# Reviewing a nanobody against a nucleotidyltransferase substrate binding protein

The target, from Pseudomonadota: MSELIISHLKKAILTLEEALNASLKKPEDKLYRDATIQRFEYTYELSCKMLRRYLSHFSDSPENIKVMTFPELIRAAWKQKLLKSSWNIWYSFRDARNKSNHAYEENLAKQVYVKIPKFLEEASYLYDQMEKKLQ

The starting nanobody: EVQLVESGGGLVQAGGSLRLSCAASGSTSGSLYSRWYRQAPGKQRELVASIYNIGIAEYVDSVKGRFTISRDNAENTLYLQMNSLKPEDTAVYYCWDKRGALSRRDYWGQGTQVTVSS

Structure prediction before any mutation:
């Protein structure tokens, strides 16, 4: 039985927040914005990965968790009270993650960027809920 | 340590306007988002509006189109412009601030009274 370690998610959240704060000090600097979006991509993927591993760790049927679609995963997280807001907010983060693949386009970069503070709020809540259960 | 002080409350007739201010003092780095809450007599405190550090605002349905939350980062001041006020808006209004995504510290002002007469 492997031990579940979620400390990488904590570090990713803090690193993303650092980038956002630096970007806000230089709002016209597209390089800071692009770096912030890149850290959002990583932190979003890690959030989903850690959520799936968390649910598998406590499940009688881990293989069922492994094959869950995104909607199933988010609904399972909601039922376990791991999400702060309504479960549909995470769909908006998935949409932002998909758009970030094209963040070289100014309009799409702006659409992704504006989601990052809300994502930080929701991801930090998710992390805190998982941490409480593990300790 | 951050201190939040609200001002701008008072008595106003229905249909009128007020602008609330919330001045922050002390270290203000790392703020992620700020909110206005209100509490009417005998009721639970309720969220009114939120603003994230990038300037994106969110509102509860009952105040959409009438209230505007804004923030002056240079002055470390949060605002709530309240237009078309109704007697139902009568409450003590509190500002609130969150420091850091994983910080356990959040800060409350002491509140300012808004009274809307018929």
């Amino acid at each position: 039985m492997s031990e579940l370690i979620i400390s990488h998610l904590k570090k990713a959240i803090l690193t993303l927040e650092e980038a956002l704060n630096a970007s806000l000090k230089k709002p016209e600097d597209k390089l800071y914005r692009d770096a912030t979006i890149q850290r959002f991509e990583y932190t979003y993927e890690l959030s989903c990965k850690m959520l799936r591993r968390y649910l598998s760790h406590f499940s009688d049927s881990p293989e069922n968790i492994k094959v869950m679609t995104f909607p199933e995963l988010i609904r399972a997280a909601w039922k376990q009270k791991l999400l702060k807001s309504s479960w549909n907010i995470w769909y908006s983060f998935r949409d932002a993650r998909n758009k970030s693949n094209h963040a070289y386009e100014e309009n799409l970069a702006k659409q992704v960027y504006v989601k990052i503070p809300k994502f930080l709020e929701e991801a930090s809540y998710l992390y805190d809920q998982m941490e409480k259960k593990l300790q | 340590e951050v201190q939040l002080v609200e001002s701008g409350g008072g008595l106003v007739q229905a249909g009128g306007s007020l602008r609330l201010s919330c001045a922050a003092s002390g270290s203000t780095s790392g703020s992620l988002y700020s909110r206005w809450y209100r509490q009417a007599p005998g009721k639970q405190r309720e969220l009114v509006a939120s603003i994230y550090n990038i300037g994106i605002a969110e509102y509860v349905d009952s105040v959409k189109g009438r209230f505007t939350i804004s923030r002056d980062n240079a002055e470390n001041t949060l605002y709530l412009q309240m237009n078309s006020l109704k007697p139902e808006d009568t409450a003590v209004y509190y500002c609130w601030d969150k420091r850091g995504a994983l910080s356990r510290r959040d800060y409350w002002g002491q509140g300012t009274q808004v009274t809307v007469s018929s």

The site is helical. Hydrophobic patches around the target's L24, P117 and L120 lie beside its charged E17, K118 and E121, and all three binder CDRs make contact. Numbering is sequential along each chain, without an antibody scheme.

All structures and binding effects here are computed, not measured. Each variant changes the template, the best design so far.

## 1. G30→I

G30, in CDR1, only grazes the target's E17 and N21. With G30→I applied, predicted binding is enhanced, and this becomes the template.

I30 rests against the target's L24 and K25, probably burying nonpolar surface that glycine cannot reach. The gain comes despite losing the binder's E58 salt bridge to target K118.

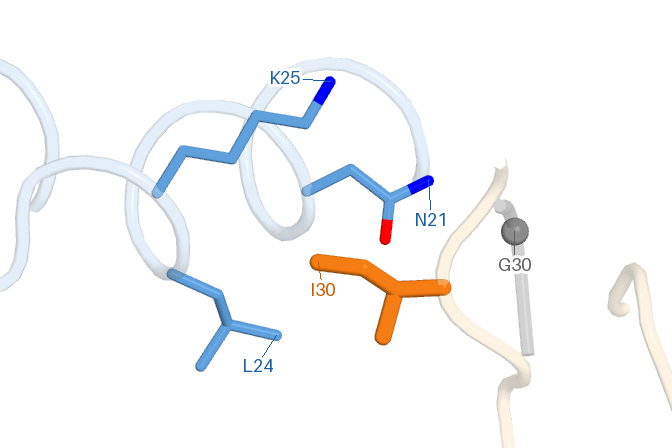
G30→I beside target N21, L24 and K25, with the old side chain gray, the new one orange and target residues blue. Here and below, any dashes link polar atoms that lie close in one sampled model; the text goes by what most predictions agree on, which may be fewer bonds.

## 2. I30→T + Y33→F + Y52→L

I30 covers target L24 and K25. Y33 hydrogen-bonds to target K84 and E121, and Y52 to K118 and E121. If you make these changes, predicted binding drops sharply.

No reliable pose emerges. Losing both tyrosine hydroxyls and making position 30 more polar could each contribute.

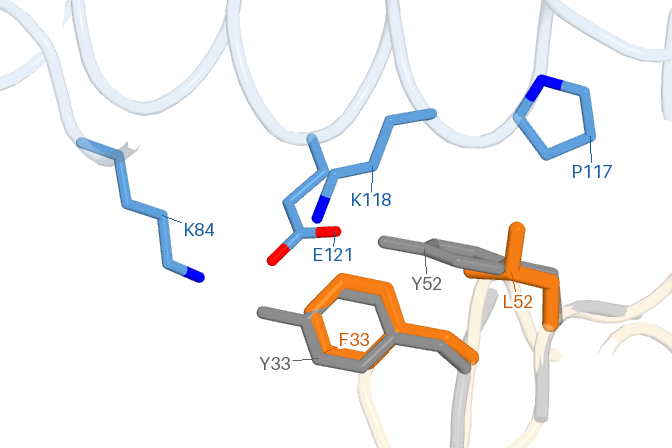
Y52→L and Y33→F with target K84, P117, K118 and E121.

## 3. I30→T + Y52→H + N53→D + L102→S

I30 and N53 meet target L24, Y52 lies over P117, and CDR3's L102 contacts a patch including I13, L14 and Y127. Under these changes, predicted affinity falls steeply.

The complex cannot be modelled with confidence. Making several packing residues more polar at once may cost too much hydrophobic contact.

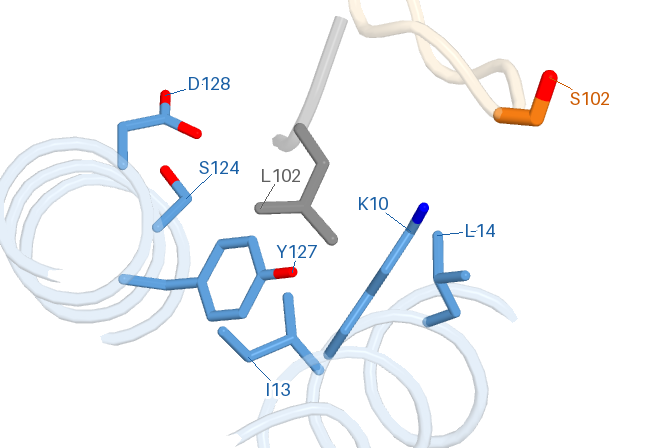
L102→S, overlaid on the template's pose, near target I13, L14, S124 and Y127.

## 4. L32→F + I54→V + G100→S

L32 touches target P117 and L120, I54 touches V114 and P117, and G100 brushes E17. Against the template, this variant wins on predicted affinity and replaces it.

F32 extends to target E121, V54 sits on Y113 and P117, and the binder's I56 now reaches V114. S100 remains marginal, and Y33 loses its contacts. Better nonpolar fit around P117 is plausible, though no change is isolated.

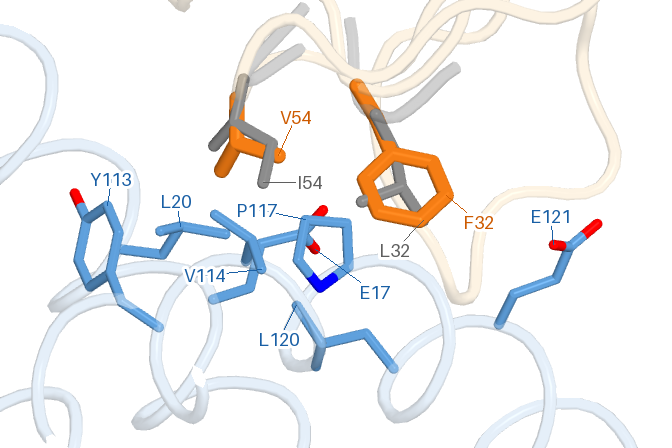
I54→V and L32→F around target Y113, V114, P117, L120 and E121.

## 5. I30→L

I30 spans target L24 and K25. With I30→L applied, binding is expected to be reduced, so isoleucine stays.

Leucine keeps L24 but loses K25, and a new hydrogen bond from the binder's S100 to target E17 does not compensate. Since the two side chains are isomers, shape probably matters as well as hydrophobicity.

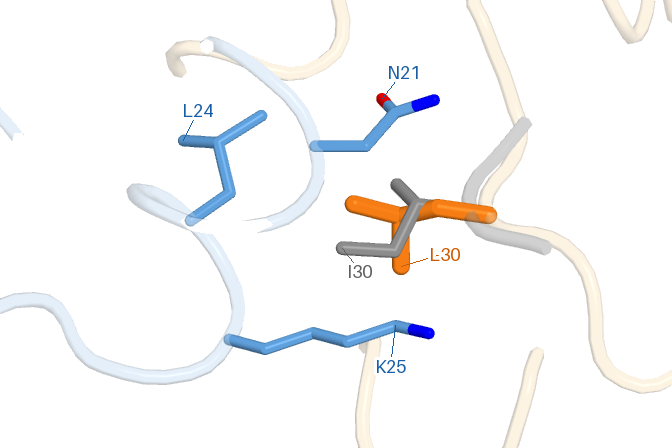
I30→L beside target N21, L24 and K25.

## 6. Y33→L + E58→D + S103→A + R104→K

Of these binder residues, only R104 has a steady contact, a salt bridge to target D128. If you make these changes, predicted binding stays about level, and the template stands.

K104 preserves the bridge, L33 skims target E121, and I30 slips off K25. The tie suggests that these peripheral positions tolerate modest substitutions.

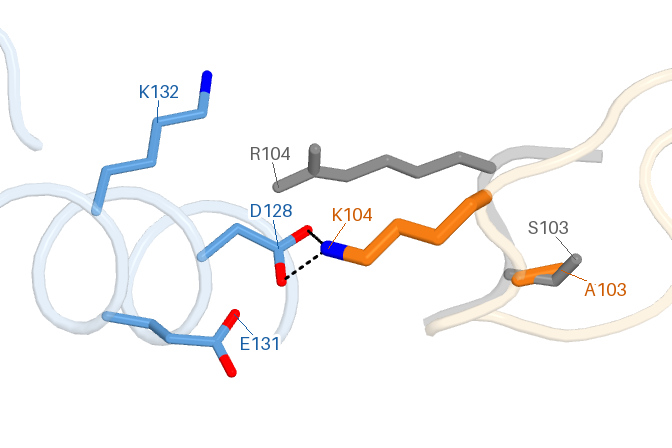
R104→K and S103→A near target D128, E131 and K132.

## 7. A101→H

A101, in CDR3, lies against target L120 and hydrogen-bonds to E17 through its backbone. Under A101→H, computed affinity goes down sharply.

There is no dependable pose, so contacts cannot explain the loss. The result applies to histidine in this particular loop context.

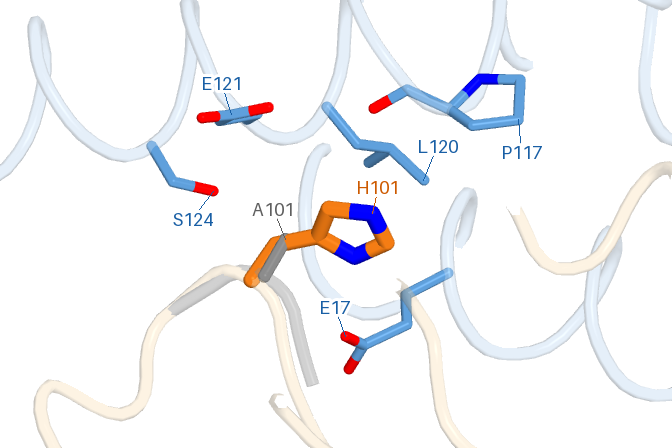
A101→H among target E17, P117, L120, E121 and S124.

## 8. A101→H + S103→A + D106→G

A101 again starts against target E17 and L120, while S103 and D106 make no lasting contact. Against the template, this variant roughly ties on predicted affinity and is not kept.

H101 retains the backbone bond, adds side-chain hydrogen bonds to target E17 and S124, and nestles against L120 and E121. The binder's F32 and L102 lose some packing, perhaps offsetting this. Compared with variant 7, the accompanying changes may help the loop accommodate histidine.

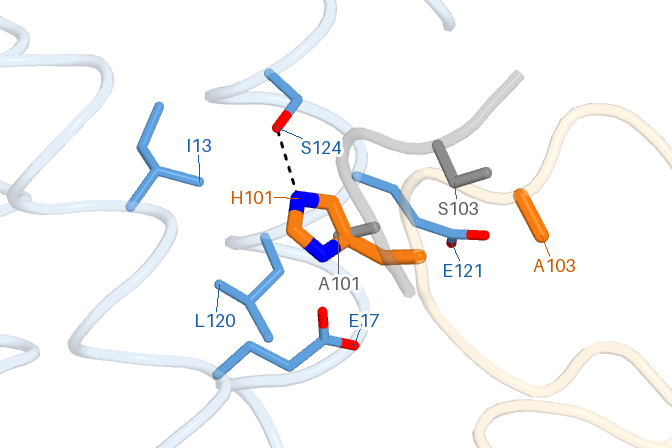
A101→H and S103→A with target I13, E17, L120, E121 and S124.

## 9. Y52→N + S100→R + A101→D

Y52 contacts target P117 and hydrogen-bonds to E121, while S100 and A101 face E17. With these changes applied, predicted binding is greatly reduced.

The pose is uncertain. Removing the aromatic ring and placing aspartate near the target's E17 and E121 are both plausible causes.

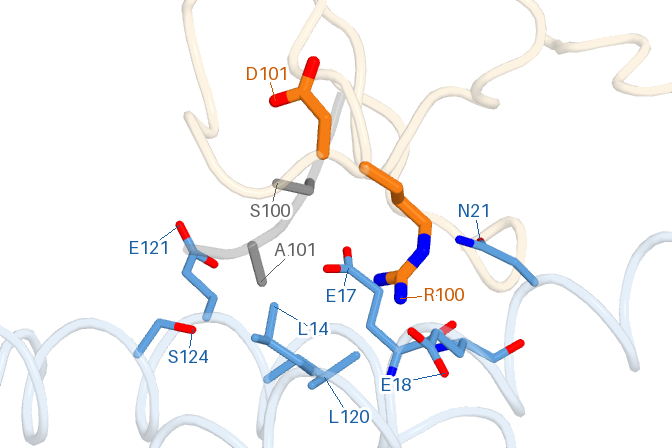
S100→R and A101→D, overlaid on the template's pose, near target E17, N21, L120 and E121.

## 10. V54→Y + A101→Y + L102→H + R104→D

V54 meets target Y113 and P117, A101 meets L120, L102 meets I13 and L14, and R104 pairs with D128. If you make these changes, expected binding goes far down.

No convincing complex results. The tyrosines may crowd the interface, and D104 would turn an attraction to target D128 into repulsion.

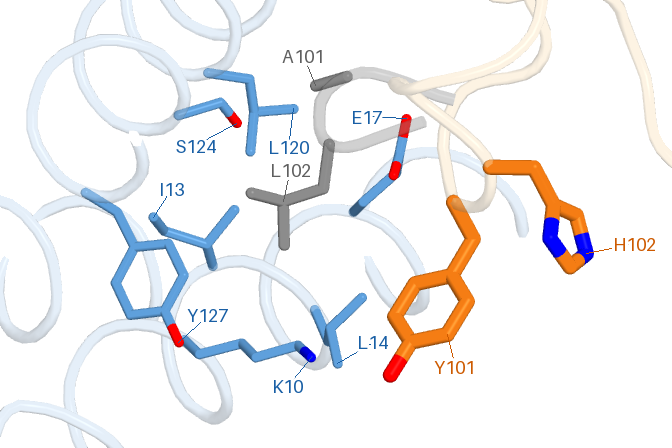
L102→H and A101→Y, overlaid on the template's pose, near target I13, L14, E17 and L120.

## 11. T28→D + Y33→Q + I56→V + A101→H

T28 grazes target K25, Y33 has no stable partner, I56 touches V114, and A101 sits by E17 and L120. Under these changes, predicted affinity goes up, making this the template.

H101 bonds to target E17 and S124 as in variant 8, and V56 keeps V114. D28 and Q33 make only glancing contacts, though D28 may complement the charge of target K25. Histidine's value seems to depend on its companions, for reasons the contacts leave unclear.

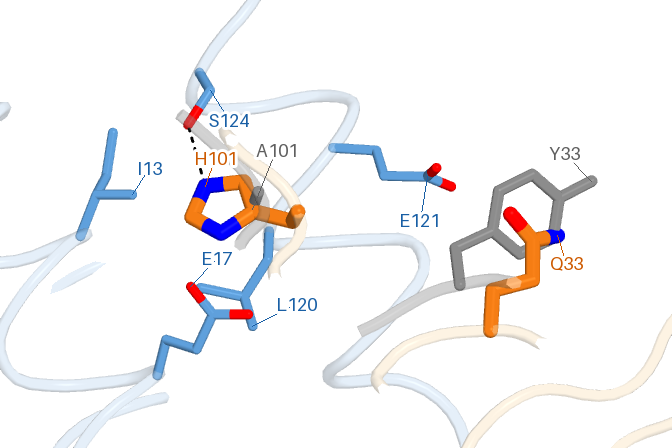
A101→H and Y33→Q with target I13, E17, L120, E121 and S124.

## 12. L102→D + S103→A + R104→K + D106→G

L102 now touches only target L14, and the other three have no steady contact. Against the template, this variant wins on modelled affinity, and all four changes carry forward.

The binder's K98 gains a salt bridge to target E121, and H101 reaches I13. D102 sits near target E17, a like-charge pairing that should be unfavorable, and S100 loses its bond to E17. A CDR3 rearrangement may outweigh those costs.

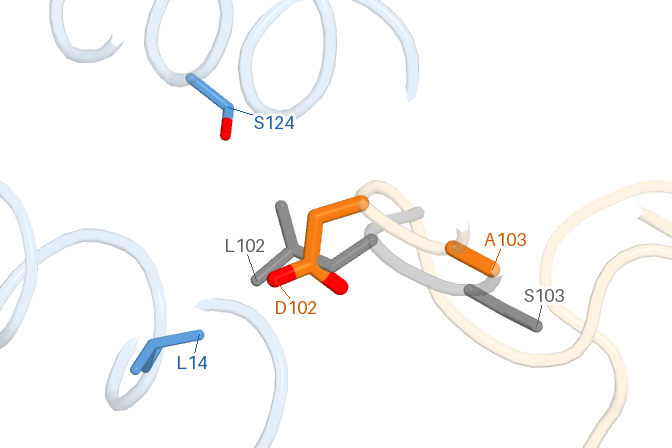
L102→D and S103→A near target L14 and S124.

## 13. I30→G + F32→L + H101→P

I30 covers target L24 and K25, F32 covers P117 and E121, and H101 bonds to E17 and S124. With these changes applied, binding is predicted to be much weaker.

No trustworthy pose remains. The reversions probably surrender CDR1 packing, while proline has neither histidine's polar ring nor a backbone NH.

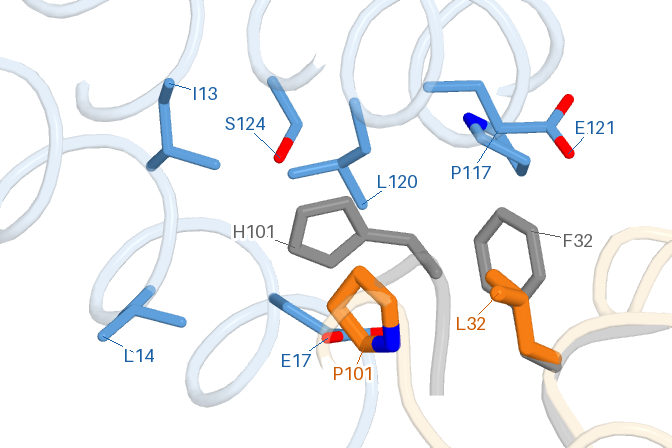
H101→P and F32→L, overlaid on the template's pose, near target E17, P117, L120 and S124.

## 14. D28→E + I30→L + Q33→V

D28 and Q33 lightly touch target K25 and E121 respectively, while I30 lies on L24 and K25. If you make these changes, computed binding falls a long way.

The binder's placement is unresolved. I30→L was also unfavorable in variant 5, but that need not account for this larger drop.

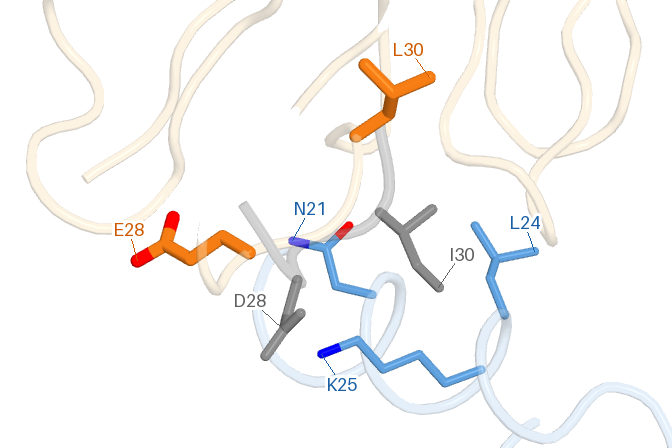
I30→L and D28→E beside target N21, L24 and K25.

## 15. I30→V + F32→M + V56→I + K98→R

I30, F32 and V56 contact target L24, P117 and V114 respectively, and K98 pairs with E121. Under these changes, predicted affinity drops heavily.

Again the pose is unreliable. Each swap is fairly conservative, suggesting sensitivity to side-chain shape, but none can be singled out.

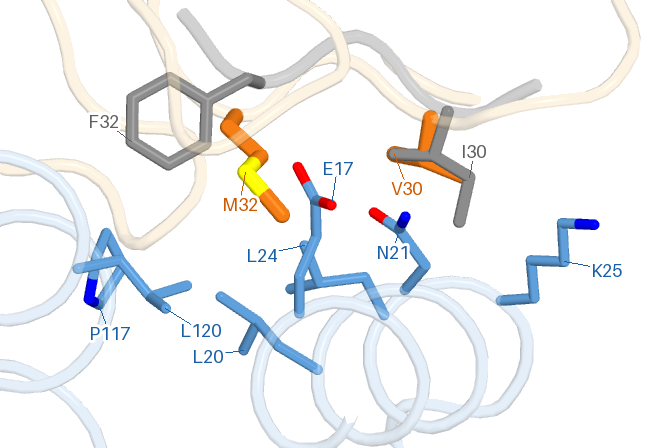
F32→M and I30→V near target L20, L24, K25, P117 and L120.

## The resulting design

Variant 12 is the best overall, combining the changes from variants 1, 4, 11 and 12. It has a confidently modelled interface and is predicted to bind far better than the start.

Its sequence: EVQLVESGGGLVQAGGSLRLSCAASGSDSISFQSRWYRQAPGKQRELVASIYNVGVAEYVDSVKGRFTISRDNAENTLYLQMNSLKPEDTAVYYCWDKRSHDAKRGYWGQGTQVTVSS

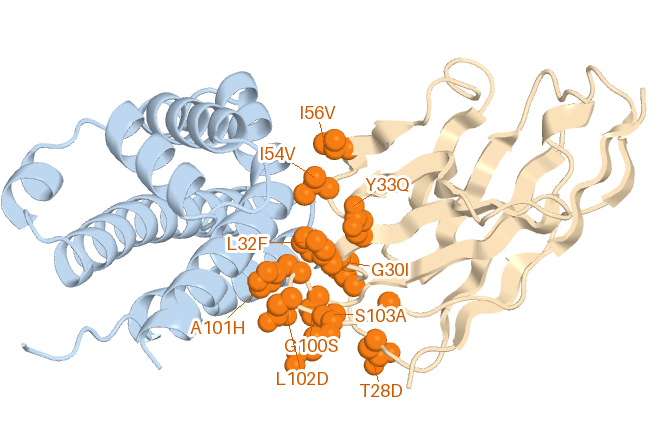
The final complex, with the target pale blue, the binder pale orange and side chains changed from the start as orange spheres.

## What this target wants

The predictions favor close nonpolar packing from CDR1 and CDR2. Isoleucine at binder position 30, against target L24 and K25, has the clearest individual support. F32 and Y52 place aromatic rings on target P117, with Y52 also hydrogen-bonding to E121. Compact V54 and V56 cover the patch around target V114.

In CDR3, they favor partners for the target's glutamates: K98 for E121, and H101 for E17 and nearby S124. Histidine needs a compatible background, since alone it brings a large predicted loss. Binder positions 33, 58 and 103 look more permissive, and D102 appears tolerated without being shown to help.

The predictions argue against leucine at binder position 30 and against reshaping several packing residues at once. Replacing Y52, or putting aspartate, tyrosine or proline at 101, also looks risky, although those changes appear only in combinations.